# A nanobody against a Vibrionaceae carrier domain

The binder, a nanobody, covers a mostly helical surface on a carrier domain-containing protein from Vibrionaceae. Exposed leucines lie there alongside serines, charged side chains and a proline-bearing loop. Every verdict on binding comes from a predicted interface, so structures and outcomes alike are computed, not measured.

Target sequence: MERQDAYNQMVTILKSTITVPEDIQLTENTSLRDDLGMDSLGSLTFLMELEESIDGFSINPESLEERHFSSIGAMVDYIVDNVALETAA

Starting binder: EVQLVESGGGLVQPGGSLRLSCAASGFDEHFWLMSWVRQAPGKGLEWVATILIVIGMGDYVDSVKGRFTISRDNAKKSLYLQMNSLRAEDTAVYYCAKGDGYGGYFSYDYRGQGTLVTVSS

Predicted complex (target, then binder):
């Protein structure tokens, strides 16, 4: 999965999951928790929507950390790192 | 089957502290939200705090922010509520509960018998 594609899909899902203030420009450095006010319920809903919407993506409970919510870029990197490869041996 | 057992309640003076514990059994790894709720005498259930188990992210009702801290120990399958600066209005039976995060609301499918917290002079 290309990183730009992951970014675009993530932001689309983010906007469908929470209300993004009109005066906030979303960037890779935007914090989901601190800048966008995502709470634990919103975070779970967002994670479930990511898994449902992004083909081949699954959350690994052992690898997901609070730091992945510290910026859009960190979450996008997590998605890219956890999308299943379609190539088989 | 999930079973939840609360403990740690008691009688404390205003300004005091208590730590509540919730031992979970029958728990499996797909439980993502856990909550503390409370019921004051003669009142309905009030949501207190919720934690996203996988990362430990906690959220609180406004009346307890800065005073209460929700936490978990995934290895022990335990949930905690650290309660500081207690007030008479915090007097209630406290329950831990499984929360369902989908759809923007909680489902309290399971809860224990609760633990009584009394804050009185």
């Amino acid at each position: 999965m290309e990183r730009q594609d992951a970014y675009n899909q993530m932001v689309t899902i983010l906007k469908s999951t929470i209300t993004v203030p009109e005066d906030i420009q979303l960037t890779e450095n935007t914090s989901l928790r601190d800048d966008l006010g995502m709470d634990s319920l919103g975070s779970l809903t967002f994670l479930m929507e990511l898994e449902e919407s992004i083909d081949g993506f699954s959350i690994n409970p052992e690898s997901l950390e609070e730091r992945h919510f510290s910026s859009i870029g960190a979450m996008v990197d997590y998605i890219v790192d956890n999308v299943a490869l379609e190539t088989a041996a | 089957e999930v079973q939840l057992v609360e403990s740690g309640g008691g009688l404390v003076q205003p300004g005091g502290s208590l730590r509540l514990s919730c031992a979970a059994s029958g728990f499996d790894e797909h439980f993502w939200l856990m909550s503390w709720v409370r019921q004051a005498p003669g009142k309905g259930l009030e949501w207190v705090a919720t934690i996203l188990i996988v990362i430990g992210m906690g959220d609180y009702v406004d009346s307890v922010k800065g005073r209460f801290t929700i936490s978990r120990d995934n290895a022990k399958k335990s949930l905690y509520l650290q309660m500081n600066s207690l007030r008479a209005e915090d007097t209630a039976v406290y329950y831990c509960a499984k929360g369902d995060g989908y759809g923007g609301y909680f489902s309290y499918d399971y809860r224990g018998q609760g633990t009584l917290v009394t804050v009185s002079s």

Numbering is sequential along each chain and follows no antibody scheme. Every swap is made in the binder and judged against the reference, the best design so far.

## CDR2 and its neighbouring loops

Problem 1. What does I55K/F106V, spanning CDR2 and CDR3, do to the starting design?

Solution. Predicted affinity falls sharply. Binder Ile55 rests against target Leu64, Glu65, Glu66 and Phe69, while binder Phe106 has no lasting contact. The variant cannot be placed reliably. Despite the nearby glutamates, lysine may suit this partly nonpolar patch poorly, though neither swap is tested alone.

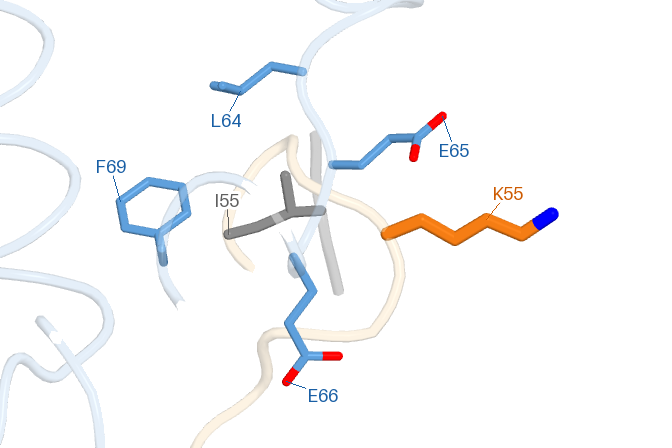
I55K beside target Leu64, Glu65, Glu66 and Phe69, with the old side chain gray, the new one orange and target residues blue. In every panel, a dashed line is a polar contact in that particular model; some don't hold up in repeat predictions, and the text doesn't count them.

Problem 2. How does D59N/Y105V, again in CDR2 and CDR3, fare?

Solution. It is a far poorer predicted binder, with no dependable pose. Binder Asp59 hydrogen-bonds to the backbone and side chain of target Ser40, close to the like-charged target Asp39. Binder Tyr105 has no steady partner. Asparagine would remove the repulsion but may accept those hydrogen bonds less well.

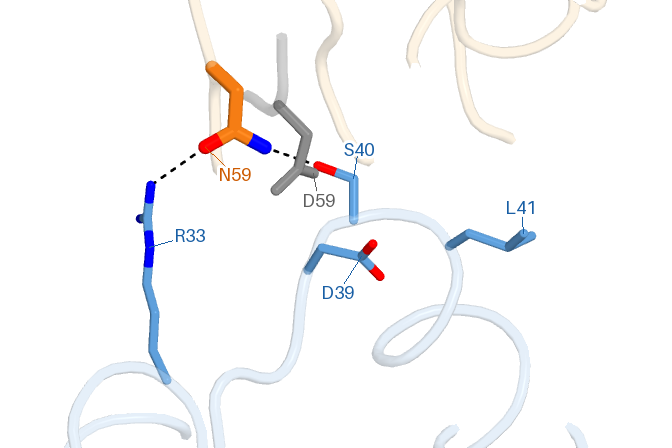
D59N among target Arg33, Asp39, Ser40 and Leu41.

Problem 3. What follows from W32Y, a smaller aromatic ring in CDR1?

Solution. The design outperforms in silico and becomes the reference. Binder Trp32 has no consistent contact and Tyr32 only grazes target Leu44, which hardly explains the gain. The loop may settle differently, since in the new reference binder His30 and Phe31 both meet target Pro61.

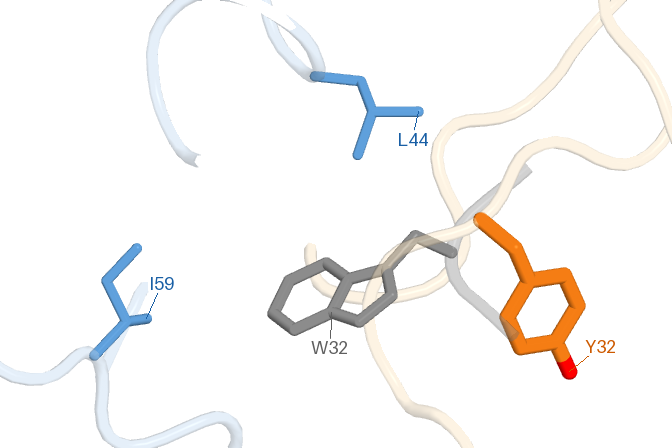
W32Y near target Leu44 and Ile59.

Problem 4. F31V/L52F removes a ring from CDR1 and adds one to CDR2. What is the result?

Solution. The predicted effect is strongly negative. In the reference, binder Phe31 lies on target Ile59 and Pro61, and binder Leu52 on target Ser43 and Leu44. The variant has no trustworthy placement. Valine may be too short, phenylalanine may crowd the helix, or both.

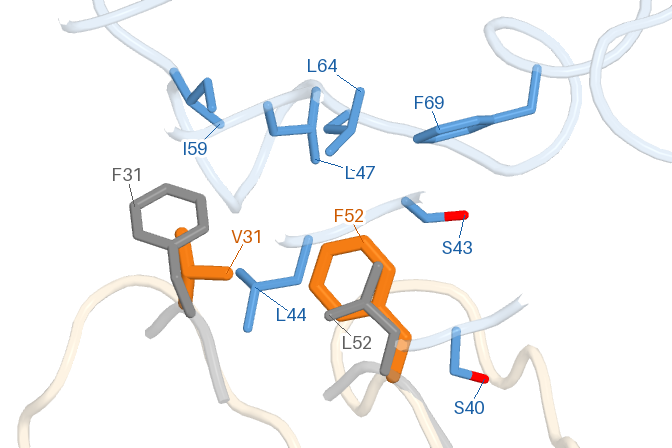
F31V/L52F with target Ser43, Leu44, Leu47 and Ile59.

Problem 5. Does M57W in CDR2 alter predicted binding?

Solution. The variant is expected to be a much weaker binder. Binder Met57 touches target Arg33 and Phe69, and its backbone hydrogen-bonds to target Ser40. With tryptophan no clear pose emerges, perhaps because a rigid double ring cannot fit where flexible methionine does.

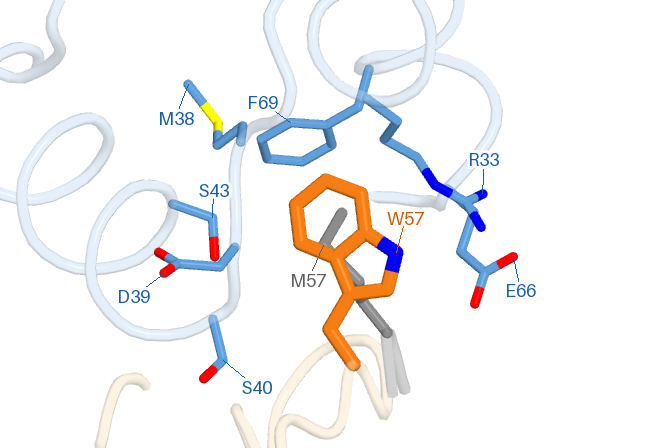
M57W beside target Arg33, Ser40, Ser43 and Phe69.

## Around target Pro61 and Leu44

Problem 6. How does H30Y in CDR1 compare with the reference?

Solution. Predicted affinity is essentially unchanged, so the swap is not kept. Binder His30 and Tyr30 each lean on target Pro61, and one ring apparently serves as well as the other here.

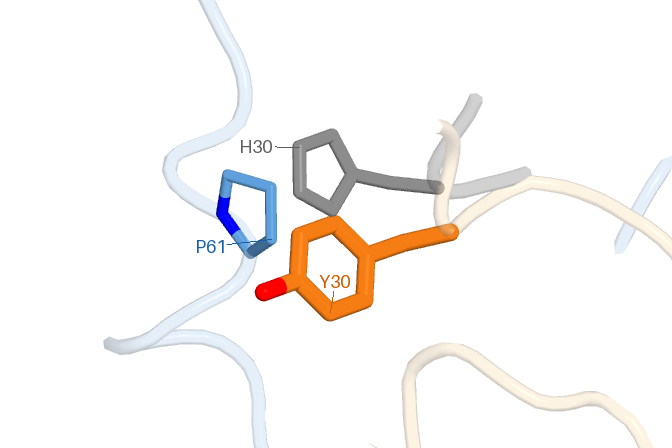
H30Y next to target Pro61.

Problem 7. What happens when G101P restricts the CDR3 backbone?

Solution. The predicted effect is neutral, and the reference stands. Neither glycine nor proline at this position holds a contact with the target, consistent with the lack of change.

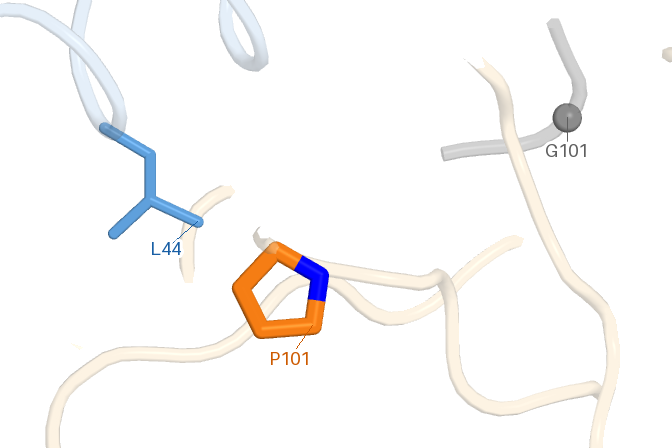
G101P near target Leu44, with the old binder overlaid on the new pose.

Problem 8. What comes of F31I, a branched aliphatic side chain in CDR1?

Solution. It performs about as well in silico and is not carried forward. Binder Ile31 keeps the phenylalanine's contact with target Ile59 but exchanges target Pro61 for Leu44. One nonpolar contact seems to compensate for the other.

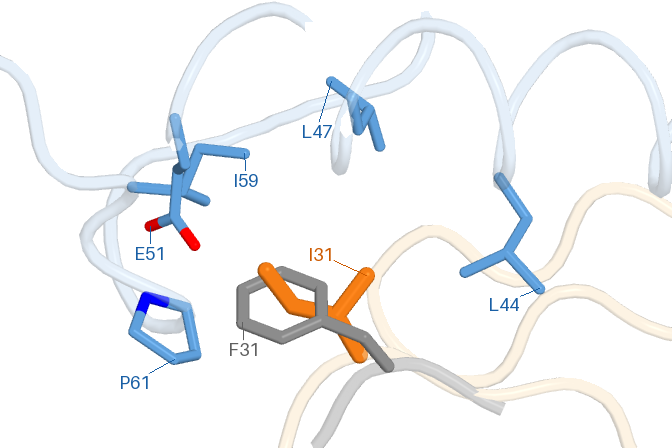
F31I among target Leu44, Leu47, Ile59 and Pro61.

## CDR2 along target Ser40 and Ser43

Problem 9. How do two small hydroxyl side chains in CDR2, M57T/D59S, fare?

Solution. Predicted affinity drops steeply, and the binder's position becomes uncertain. In this reference, binder Asp59 forms a salt bridge with target Arg33 as well as its bonds to target Ser40. Serine lacks the charge, and threonine probably lacks methionine's reach toward target Phe69. Either loss could matter.

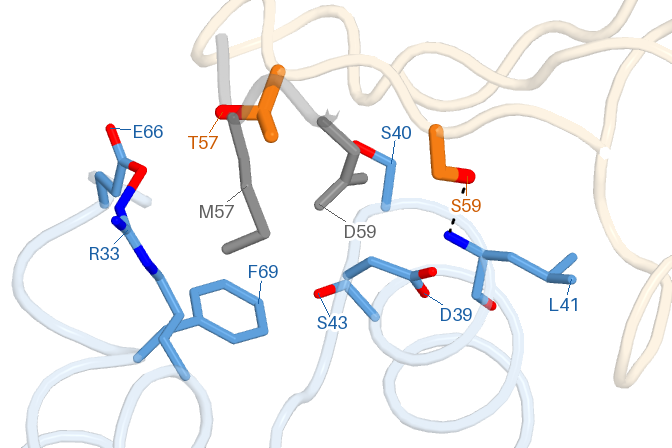
M57T/D59S with target Arg33, Asp39, Ser40 and Phe69.

Problem 10. What does L52H do in CDR2?

Solution. The design badly underperforms in silico. Binder Leu52 nestles against target Ser43 and Leu44, whereas histidine yields no reliable complex. Together with trial 4, this suggests that a flat ring, polar or not, fits here less well than leucine.

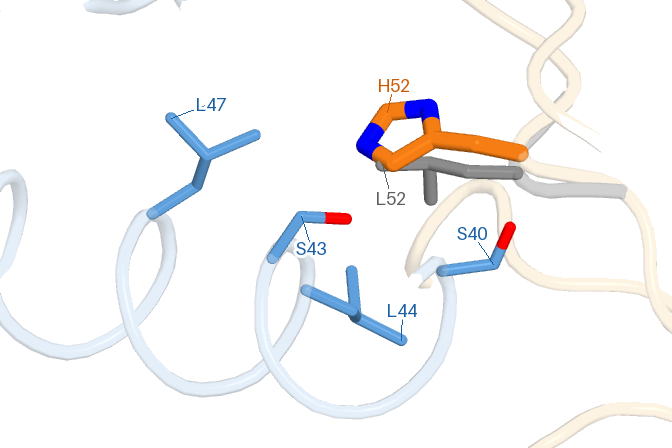
L52H facing target Ser40, Ser43, Leu44 and Leu47.

Problem 11. T50G/D59Y shrinks one CDR2 residue and enlarges another. What is expected?

Solution. It is expected to be a far weaker binder, and no convincing pose appears. Binder Thr50 only brushes target Ser40, while binder Asp59 bonds to target Ser40 and Arg33. Replacing that carboxylate with a bulky neutral ring is the likelier cause, although glycine may contribute.

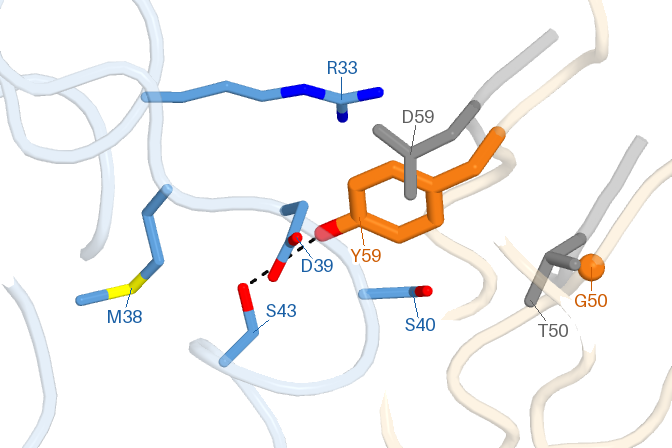
T50G/D59Y near target Arg33, Asp39, Ser40 and Ser43.

## The target's proline loop and adjoining helix

Problem 12. What is the effect of H30R/G103A, in CDR1 and CDR3?

Solution. Predicted affinity holds roughly level, so neither swap is kept. Where binder His30 rests on target Pro61, Arg30 makes a salt bridge with target Glu51 and a hydrogen bond to the backbone of target Ile59. Binder Ala103 newly skims target Leu41. The cost of immobilising and desolvating arginine may offset the added bonds.

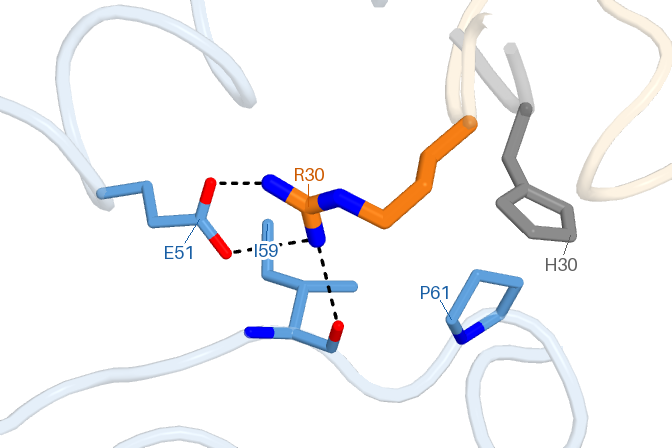
H30R with target Glu51, Ile59 and Pro61.

Problem 13. How does the design respond to V54W in CDR2?

Solution. It becomes a poorer predicted binder. Binder Val54 sits against target Pro61 and Leu64. Trp54 meets target Pro61 and Glu62 and hydrogen-bonds to the Pro61 backbone, but leaves Leu64 to binder Phe31. Binder Ile55 also loses target Glu65, so the large ring may disturb its neighbours more than its new bond repays.

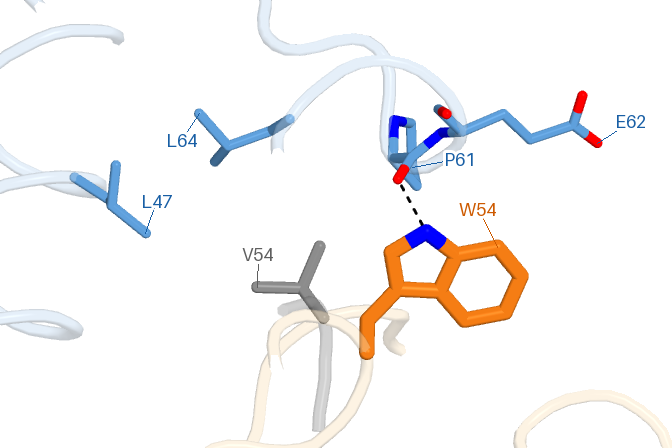
V54W beside target Pro61, Glu62 and Leu64.

Problem 14. Where does F31L/G101I, in CDR1 and CDR3, leave the design?

Solution. Predicted affinity rises, and both swaps join W32Y in the reference. Binder Leu31 retains target Ile59, gives up Pro61 and reaches target Leu47 and Met48. Binder Ile101 covers target Leu41 and Leu44, where glycine had no stable contact. Burying more of this hydrophobic helix plausibly helps, though the credit cannot be divided.

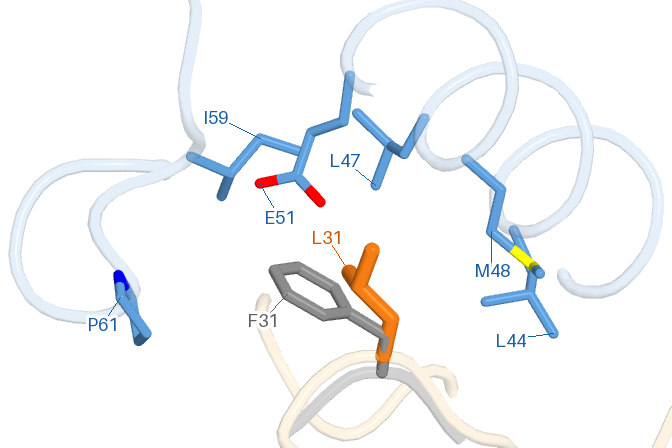
F31L among target Leu47, Met48, Ile59 and Pro61.

Problem 15. What does H30Y/G58A, in CDR1 and CDR2, do to this reference?

Solution. The predicted effect is positive, and the pair is carried forward. Binder Tyr30 keeps histidine's contact with target Pro61, adds target Ile59, and hydrogen-bonds to target Glu51 and the Ile59 backbone. Binder Ala58 preserves glycine's backbone bond to target Arg33, while binder Met57 trades its backbone bond to target Ser40 for contact with Ser43. H30Y alone is neutral in trial 6, so the gain may depend on the intervening swaps, on alanine, or on both.

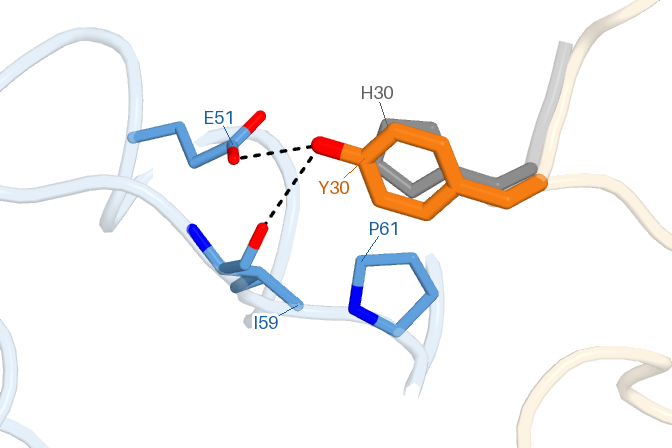
H30Y with target Glu51, Ile59 and Pro61.

## CDR3 and the patch around target Arg33

Problem 16. Y102S/F106G removes two aromatic rings from CDR3. What happens?

Solution. The variant is a comparable predicted binder, and the reference stays. Binder Phe106 now lies against target Leu41, a contact that glycine loses, while neither Tyr102 nor Ser102 engages the target steadily. Binder Ile101 may cover that leucine well enough already.

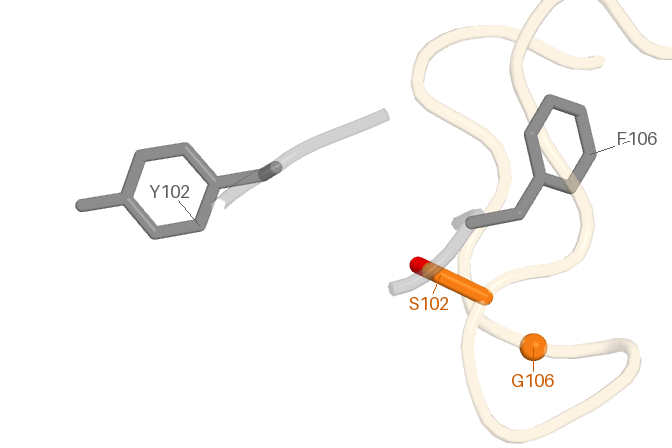
Y102S/F106G with the old binder overlaid on the new pose and no target residue near enough to draw.

Problem 17. How does T50L/M57E in CDR2 perform?

Solution. It underperforms in silico by a wide margin. Binder Leu50, like threonine, scarcely reaches target Ser40. Binder Glu57 touches that serine and forms a salt bridge with target Arg33, but abandons methionine's contacts with target Ser43 and Phe69 and approaches the negative target Glu66. Binder Ala58 and Asp59 both lose their bonds to Arg33, and Asp59 leaves target Asp39. Extra CDR1 contacts with target Glu51 and Met48 do not compensate. Glutamate may compete for the arginine, though its role is not isolated.

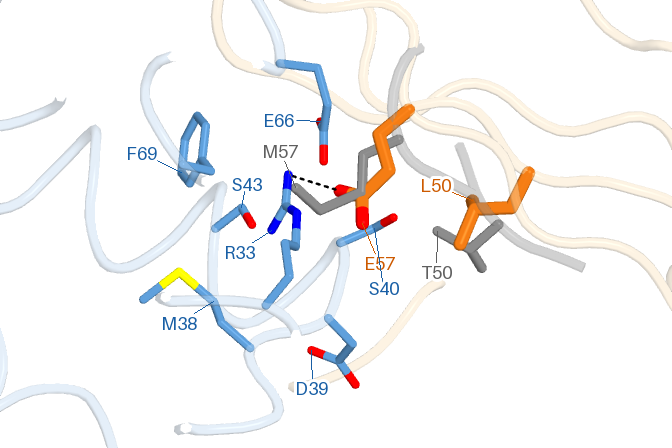
T50L/M57E among target Arg33, Ser40, Glu66 and Phe69.

Problem 18. What does D59H in CDR2 do on its own?

Solution. Predicted affinity plunges, and the complex cannot be modelled with confidence. Histidine probably cannot reproduce the way binder Asp59 pairs with target Arg33 while accepting hydrogen bonds from target Ser40. This single swap supports what trials 2, 9 and 11 suggest about the aspartate.

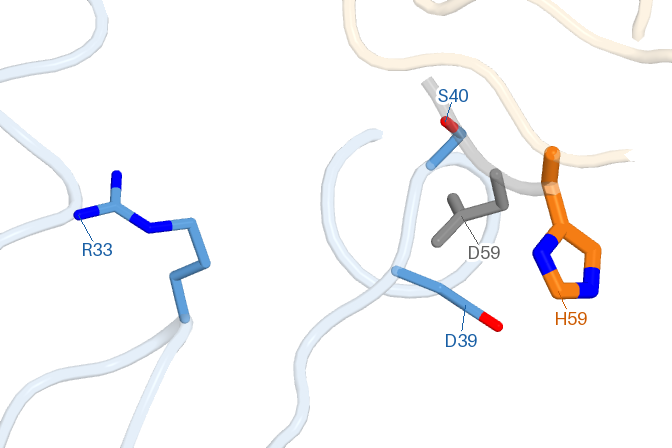
D59H beside target Arg33, Asp39 and Ser40.

## The whole interface

The best design comes from trial 15 and carries H30Y/F31L/W32Y/G58A/G101I. It is a far better predicted binder than the start, although its modelled interface is only moderately confident.

Final binder: EVQLVESGGGLVQPGGSLRLSCAASGFDEYLYLMSWVRQAPGKGLEWVATILIVIGMADYVDSVKGRFTISRDNAKKSLYLQMNSLRAEDTAVYYCAKGDIYGGYFSYDYRGQGTLVTVSS

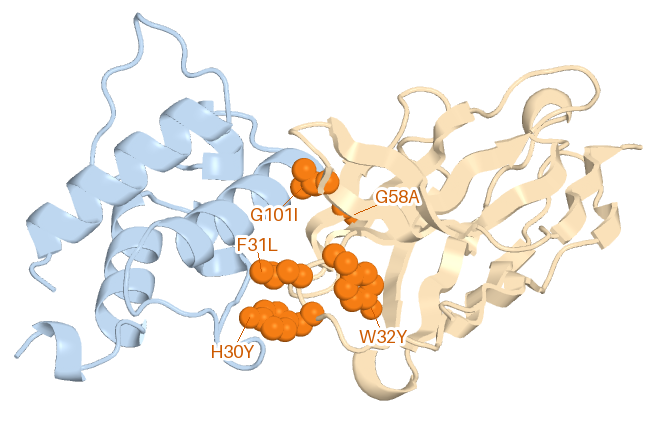
The final complex, with the target pale blue, the binder pale orange and side chains that differ from the start as orange spheres.

The predictions favor preserving the main CDR2 contacts. Binder position 59 calls for aspartate, facing target Arg33 and Ser40. Binder Leu52, Val54, Ile55 and Met57 supply nonpolar, nonaromatic side chains against target Leu44, Pro61, Leu64 and Phe69, respectively.

Around that core, they favor aliphatic cover for the target's leucine-rich helix, from binder Leu31, Leu33 and Ile101. Tyrosine is preferred to tryptophan at binder position 32, and binder Tyr30, reaching target Glu51 and Ile59, is favored in combination with Ala58. The binder's rings at 102 and 106 appear dispensable.

They disfavor replacing binder Asp59, placing aromatic rings at 52, 54 or 57 and, on the evidence of paired swaps only, adding charge at 55 or 57.